Mutational analysis of a minibinder against a Streptomyces Nudix hydrolase domain

The target is a Nudix hydrolase domain-containing protein from Streptomyces, represented by this sequence: MPQKTASSGRSYAAHYADVHLIVRQGDEILMGRRVESQRVFPGLFQVPAGLMEEDEPAALAAAREFAEETGATVDPADVRFVHLMHHVSTHAGDPRIAFFFEADRWHGTIGNPEPDKCEGWAWHKTAALPEPMPPYLAVAMQHIADGIPYSQYAWPSA

The starting minibinder has the sequence: MDLKDLVELVIEAVNKGERLDEVYEAIKNMSKEDFRKLRDALISFFTKEALSSPDGTDQREVMELFDKLMDIFYYLREKLGFN

A model of the two together, with the target as the first chain:
């Protein structure tokens, strides 16, 4: 759980921040299926993603997660912001500010250095994305396709 | 009972807190493969619900139900040895 910080007696929002990298090749994006033994989202399709570390800019975190998860590298200068999703878990999940970036250039060969976490990475047509995937990810990808830069997921109507 | 009917039973039972013993009885003897098919069908249902209202903000109760169902499926996966 994020810890609240308060210097004035007010309770202020604390969120985890995570990053997602949509890697494009023509009309395809890179996705991988989480292994069934994973604790979170077992068997679901995902993009390269992970939590930001302390003192880590979001675009650098996206590049780092891509390298850790695929073994290929992306230049942070080629990482472009496309969407921010402010979402909340209404149960035991963590509130999140989720950054979404895109890249269409990388170096090296996309492999699978973490086979205990991912079944492998493959290219998928954006017009026929694989199922199942987490609902939030599907919503974010629809917003990105629609050119919408910001969304609120699972919040009450404002 | 076909997969679609079972999905509806599970969603309704968990939503109302009723007939949970019937849900468990239907699931406990499933193969690992059928358990995963049911889970995937539930996820696909909620993905379609989420996409039908891209704002997401009017579906808070639906997303609460999704989270609850996933917690139950994570628990049952461990209990039934379907890792």
């Amino acid at each position: 759980m994020p810890q609240k910080t308060a210097s004035s007696g007010r309770s202020y929002a604390a969120h985890y921040a995570d990053v997602h990298l949509i890697v494009r090749q023509g009309d395809e994006i890179l996705m991988g299926r989480r292994v069934e033994s994973q604790r979170v989202f077992p068997g679901l399709f995902q993009v390269p993603a992970g939590l930001m570390e302390e003192d880590e800019p979001a675009a650098l975190a996206a590049a780092r997660e891509f390298a850790e998860e695929t073994g290929a590298t992306v230049d942070p200068a080629d990482v472009r912001f496309v969407h921010l999703m402010h979402h909340v878990s209404t149960h035991a999940g963590d509130p999140r500010i989720a950054f979404f970036f895109e890249a269409d250039r990388w170096h090296g060969t996309i492999g699978n250095p973490e086979p205990d976490k991912c079944e492998g990475w493959a290219w998928h047509k954006t017009a026929a994305l694989p199922e199942p995937m987490p609902p939030y990810l599907a919503v974010a990808m629809q917003h990105i396709a629609d050119g919408i830069p910001y969304s609120q997921y699972a919040w009450p109507s404002a | 009972m076909d997969l679609k009917d079972l999905v509806e039973l599970v969603i309704e039972a968990v939503n109302k807190g009723e007939r949970l013993d019937e849900v468990y009885e239907a699931i406990k003897n499933m193969s690992k493969e059928d358990f995963r098919k049911l889970r995937d069908a539930l996820i696909s249902f909620f993905t379609k619900e989420a996409l039908s209202s891209p704002d997401g903000t009017d579906q808070r109760e639906v997303m609460e139900l999704f989270d609850k169902l996933m917690d139950i499926f994570y628990y049952l996966r461990e209990k039934l040895g379907f890792n």

Every structure and binding outcome discussed here is a computational prediction, and none has been measured.

The first step combines K37→E, S44→T, S52→N and M63→E, and the mutant is predicted to be affinity-enhancing. On binder helix 4, M63 rests against target Y153 and A154, whereas glutamate hydrogen-bonds to Y153 and forms a backbone hydrogen bond with target T90. On helix 3, T44 trades the serine's hydrogen bond to target E131 for a packing contact, while positions 37 and 52 make no steady contact before or after. The new polar bonds at position 63 are a plausible source of the gain, although this step cannot apportion credit. All four mutations pass into the incumbent, the best design so far.

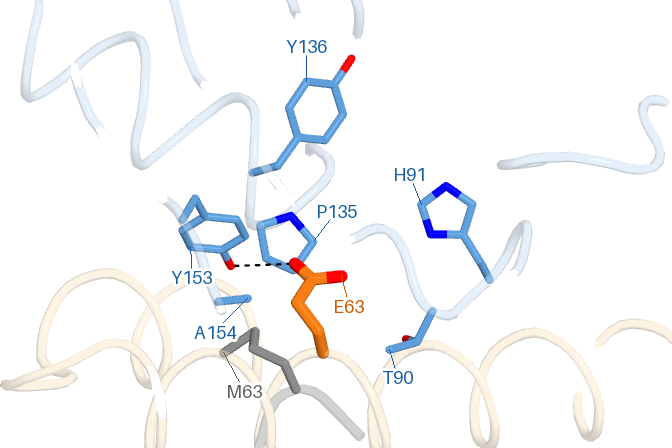
M63→E is shown with the old side chain in gray, the new one in orange, and target residues including T90, Y153 and A154 in blue. Here and below, any dashes link polar atoms that lie close in one sampled model; some don't hold up in repeat predictions, and the text doesn't count them.

The second step sets T47→P and E63→Q against the incumbent, and predicted binding strongly favors the incumbent. Binder T47 hydrogen-bonds to the backbone of target M133; proline stays against M133 and P135 but cannot donate that bond, and it tends to distort helices. Q63 keeps the hydrogen bond to target Y153 but loses the charge and the backbone bond with T90. Either mutation could be responsible.

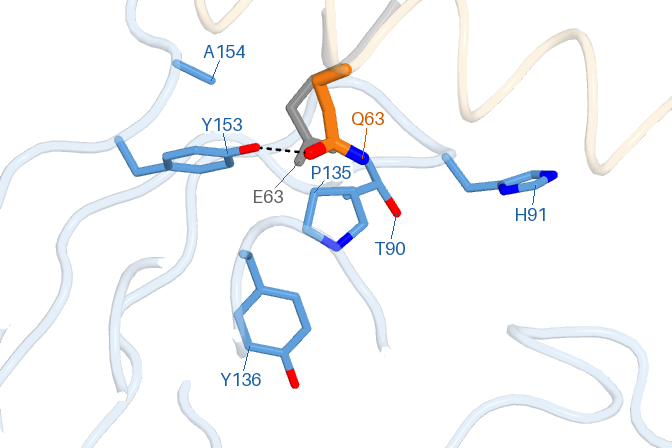
E63→Q is shown among target residues including T90, H91 and Y153.

With R39→F, F66→W, Y74→N and R77→Q in place, predicted binding falls sharply. In the incumbent, binder R39 forms a salt bridge with target E36, F66 lies against target F41 and P135, Y74 hydrogen-bonds to the target's own R39, and R77 bonds to the target backbone at E36 and Q38. The mutant cannot be placed reliably on the target, so there are no new contacts to show which change matters most.

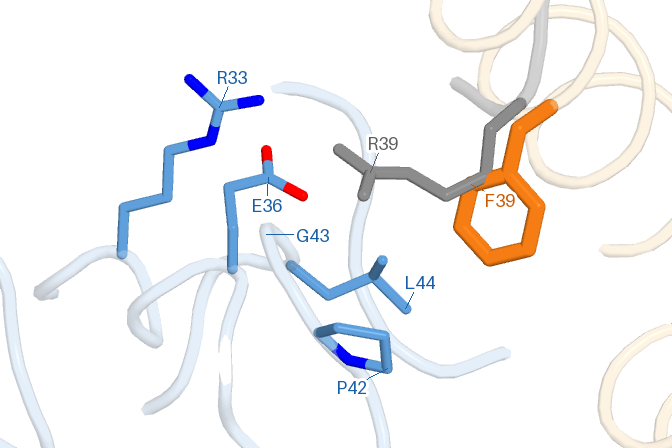
Binder R39→F is shown with target R33, E36, P42, G43 and L44.

The single mutant T47→N is classed as affinity-reducing in the prediction. Asparagine preserves the hydrogen bond to the target's M133 backbone, but its packing shifts from P135 to M133 and A138, while binder L51 moves from target A138 to Q142. The hydrogen bond alone therefore seems insufficient, and the compact, branched shape of threonine probably fits this site better.

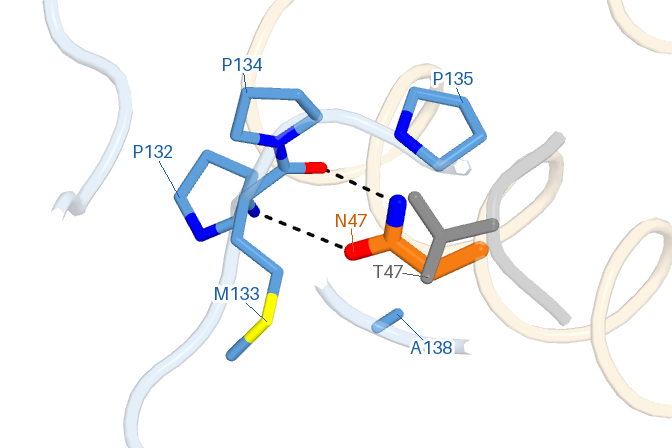
T47→N is shown beside target residues including M133, P135 and A138.

When T47→F, A50→F, R60→S and N83→K are compared together with the incumbent, the incumbent has a large predicted advantage. No reliable arrangement of the complex emerges. Phenylalanine cannot reproduce the threonine's bond to target M133, and serine is probably too short to reach target A154 and P156 as R60 does. A ring at position 50 may also crowd target P135, V139 and Y153, which alanine only grazes. Binder N83 has just a marginal contact with target S37 to lose, but no mutation can be singled out.

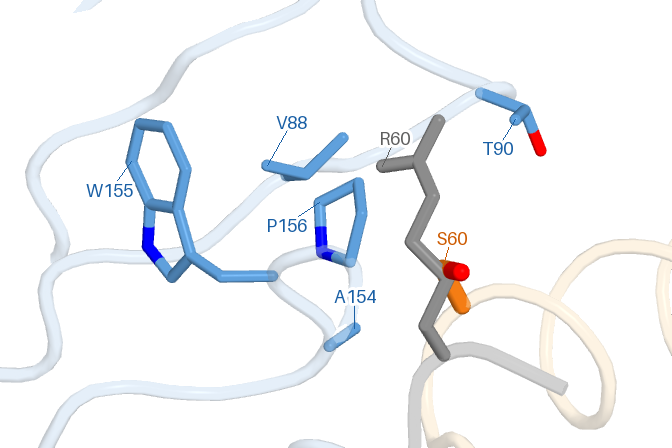
R60→S is shown with target V88, T90, A154, W155 and P156.

With M70→Y in place, modelled binding drops steeply. Methionine leans on target F41, and tyrosine touches both F41 and P42, while binder Q59 loses its contact with target A154. These changes do not readily explain so large a loss, though a rigid ring may fit this loop less well than a flexible chain.

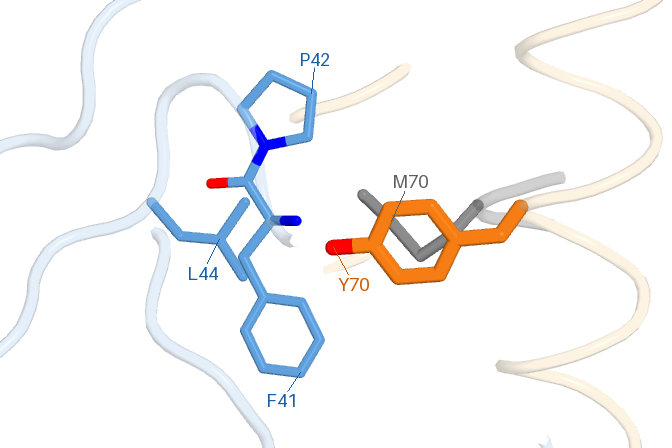
M70→Y is shown next to target F41, P42 and L44.

The mutant E64→R is computed to be affinity-enhancing. Glutamate only brushes target T90, and arginine has no persistent partner on the target, so direct contacts do not account for the gain. Reversing a charge beside the binder's acidic E63 and D67 might improve the local electrostatics. R64 joins the incumbent.

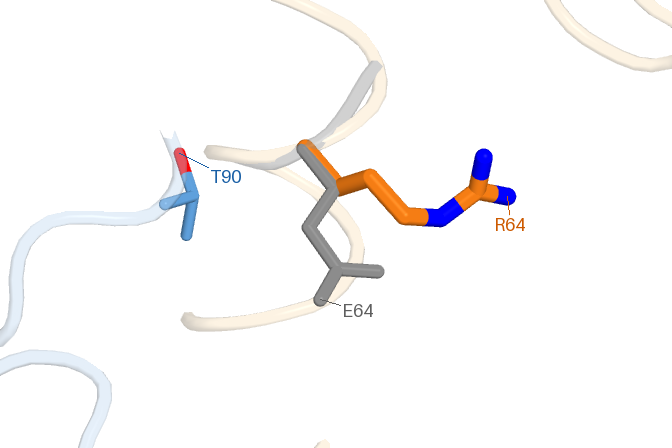
E64→R is shown with target T90.

Between R39→L and the incumbent, the predicted advantage lies heavily with the incumbent. The binder's arginine forms a salt bridge with target E36, despite sitting near the positive charge of target R33. Leucine relieves that repulsion but makes no lasting contact, and binder R36 now approaches R33 instead. The salt bridge appears to be worth more than the nearby like charge costs.

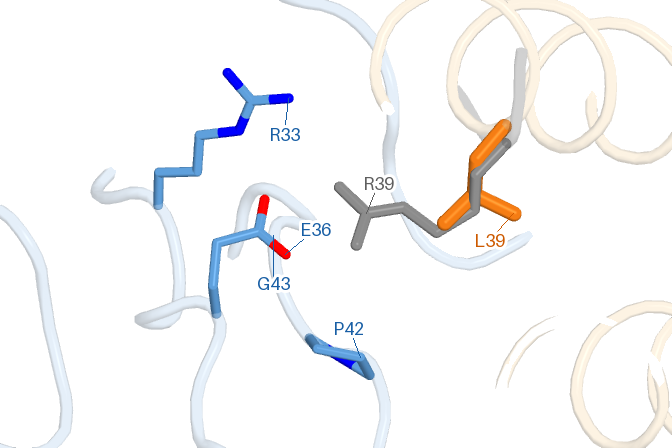
Binder R39→L is shown with target R33, E36, P42 and G43.

With I43→V and R60→Y in place, predicted binding rises. Valine retains the isoleucine's contacts with target L44 and P132. Tyrosine keeps the arginine's contacts with target A154 and P156 and extends to V88 and T90, so that its ring spans two target loops. Elsewhere, binder R39 gains a hydrogen bond to the target's P42 backbone, T57 gains one to target S157, and E63 meets target H87. The broader footprint of tyrosine is an attractive explanation, but the mutations are not separated, and both are carried forward.

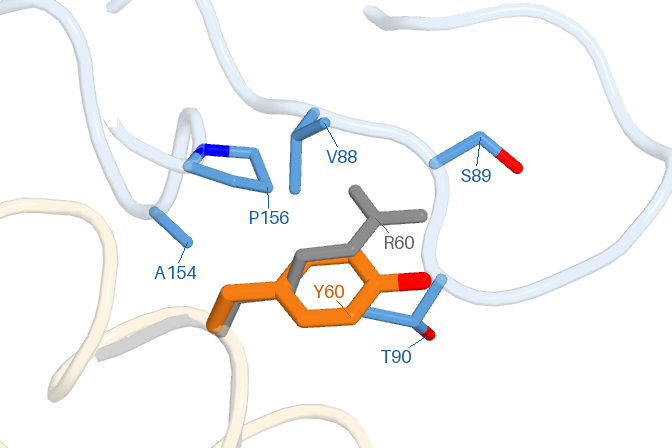
R60→Y is shown with target V88, S89, T90, A154 and P156.

The double mutant D5→E and Q59→I is predicted to be affinity-reducing. Position 5, on helix 1, does not engage the target in either form. Binder Q59, on helix 4, lies along target Y153 and A154 and hydrogen-bonds to the A154 backbone. Isoleucine keeps the packing but has no polar group for that bond, which makes it the likelier cause.

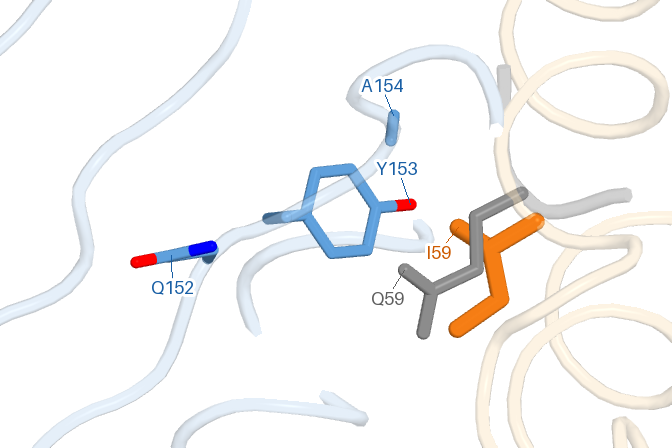
Q59→I is shown against target Q152, Y153 and A154.

The next step weighs A50→L, Q59→L, E63→S and D67→N against the incumbent, and computed binding favors the incumbent by a wide margin. L50 makes fuller contact with target P135 and Y153 than alanine does, but helix 4 gives up polar interactions. L59 disengages, S63 seems too short to bond to target Y153, and N67 touches target T90 without the aspartate's hydrogen bond. Added nonpolar contact apparently does not offset these losses, though their individual costs are unknown.

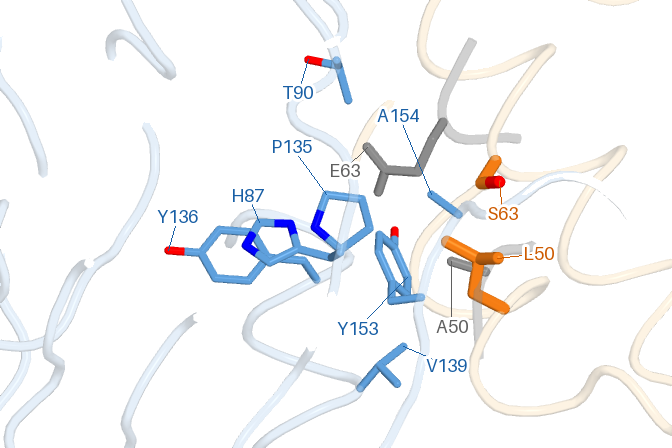
E63→S and A50→L are shown with target residues including H87, T90, P135 and Y153.

With T57→A in place, predicted binding stays about level. Threonine hydrogen-bonds to target S157, including its backbone, whereas alanine merely skims target W155, P156 and S157. These bonds seem to contribute little, perhaps because they lie at the end of the target chain, where mobility and water often weaken such interactions. The incumbent keeps T57.

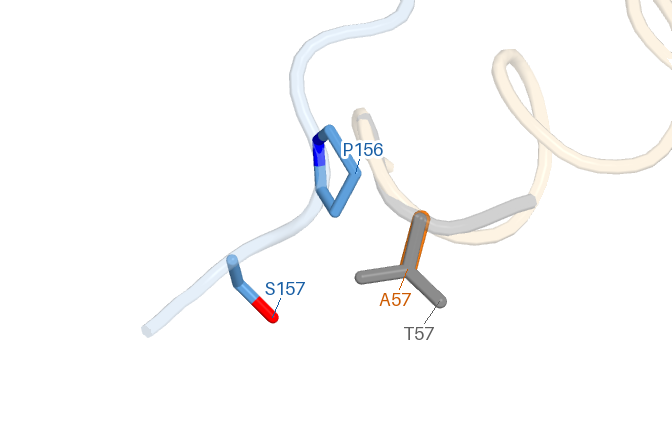
T57→A is shown near target P156 and S157.

The mutant carrying D34→E and Q59→I is modelled as affinity-reducing. Neither acid at binder position 34 holds a contact with the target. Isoleucine again forfeits the bond to the target's A154 backbone, and the neighboring Y60 leaves target V88 and T90 while gaining W155. A new salt bridge between binder K48 and target E131 does not appear to compensate.

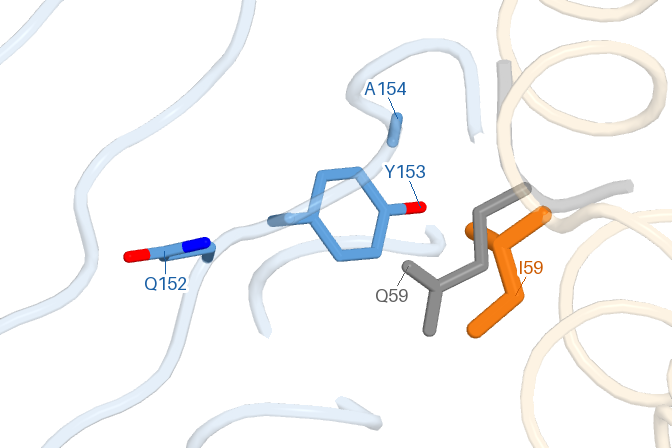
Q59→I is shown alongside target Q152, Y153 and A154.

In a comparison of Q59→Y with the incumbent, predicted binding favors the incumbent. Tyrosine covers target Y153 and A154 and also reaches V139, yet it lacks the glutamine's backbone hydrogen bond, and binder Y60 again loses target V88. A larger surface seems to be no substitute for a well-placed amide.

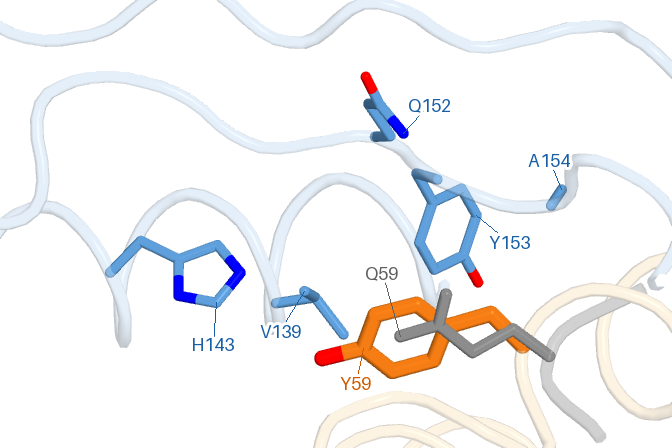
Q59→Y is shown with target V139, H143, Q152, Y153 and A154.

With D34→E alone in place, computed binding is essentially unchanged, and the mutation is not retained. This helix 3 position keeps its charge and remains out of steady contact with the target. The result points to Q59→I as the cause of the loss when the two are paired.

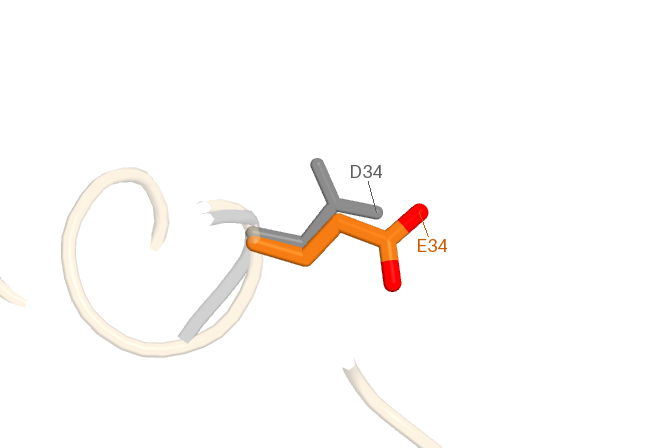
D34→E is shown with no target residue close enough to be drawn.

Q59→I on its own is classed as affinity-reducing in the prediction. Contact with target Y153 and A154 persists, the hydrogen bond to the A154 backbone disappears, and binder Y60 slips off target V88 and T90. The mutation is thus sufficient for a loss, and glutamine may serve both to bond the target backbone and to hold the adjacent tyrosine in position.

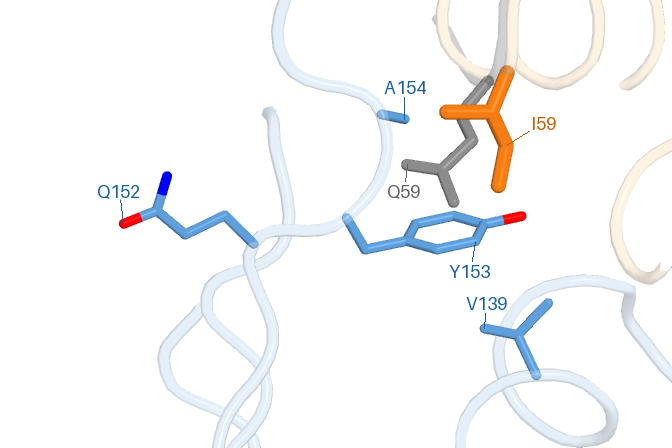
Q59→I is shown with target V139, Q152, Y153 and A154.

When E63→M, a return to the starting residue, is set against the incumbent, the predicted advantage goes to the incumbent. Glutamate sits against target H87 and Y153 and hydrogen-bonds to Y153, while methionine settles on target T90 and A154 without that bond. The reversion isolates a benefit of glutamate over methionine and suggests that M63→E contributes to the gain in the first step.

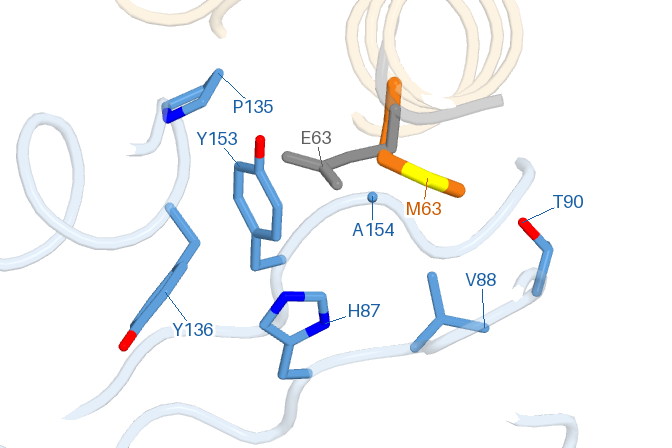
E63→M is shown among target residues including H87, T90, Y153 and A154.

The best design overall carries K37→E, I43→V, S44→T, S52→N, R60→Y, M63→E and E64→R. It is predicted to bind far better than the starting design, with a confidently modelled interface, and its sequence is: MDLKDLVELVIEAVNKGERLDEVYEAIKNMSKEDFRELRDALVTFFTKEALNSPDGTDQYEVERLFDKLMDIFYYLREKLGFN

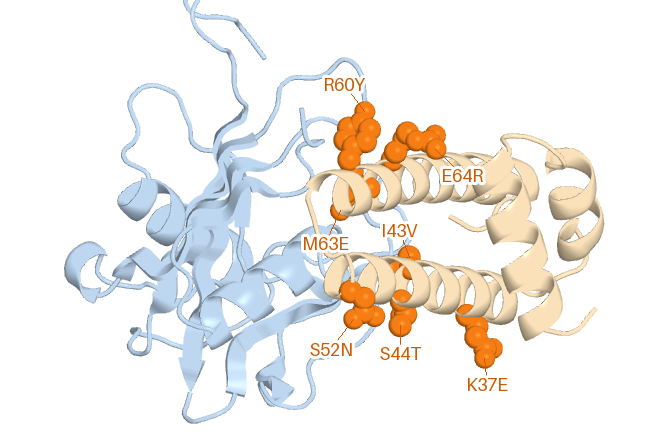
The whole final complex is shown with the target in pale blue, the binder in pale orange, and the side chains that differ from the start as orange spheres.

The predictions favor a binder that meets this target with helices 3 and 4 and combines nonpolar packing with well-placed polar groups. On helix 3, they favor arginine at position 39 to pair with target E36, and threonine at 47 to bond the target's M133 backbone while fitting against P135. Binder R36 and D40 add salt bridges to target E36 and R33, respectively, V43 covers target L44 and P132, and L51 covers target A138 and V139, although none of these is tested alone.

On helix 4, the predictions favor glutamine at 59 for the target's A154 backbone, glutamate at 63 for target Y153, and methionine over tyrosine at 70, beside target F41. Tyrosine at 60, which arrives together with V43, bridges the target loops bearing T90 and P156, and arginine is preferred to glutamate at 64 for reasons the contacts do not reveal. Binder F66, D67, Y74 and R77 extend this face, with their separate contributions unresolved, while the hydrogen bonds of T57 appear dispensable. The predictions disfavor hydrophobic replacements for the polar residues at 39, 59 and 63, and they give no reward for aromatic bulk at 59 or 70, even when it touches more of the target.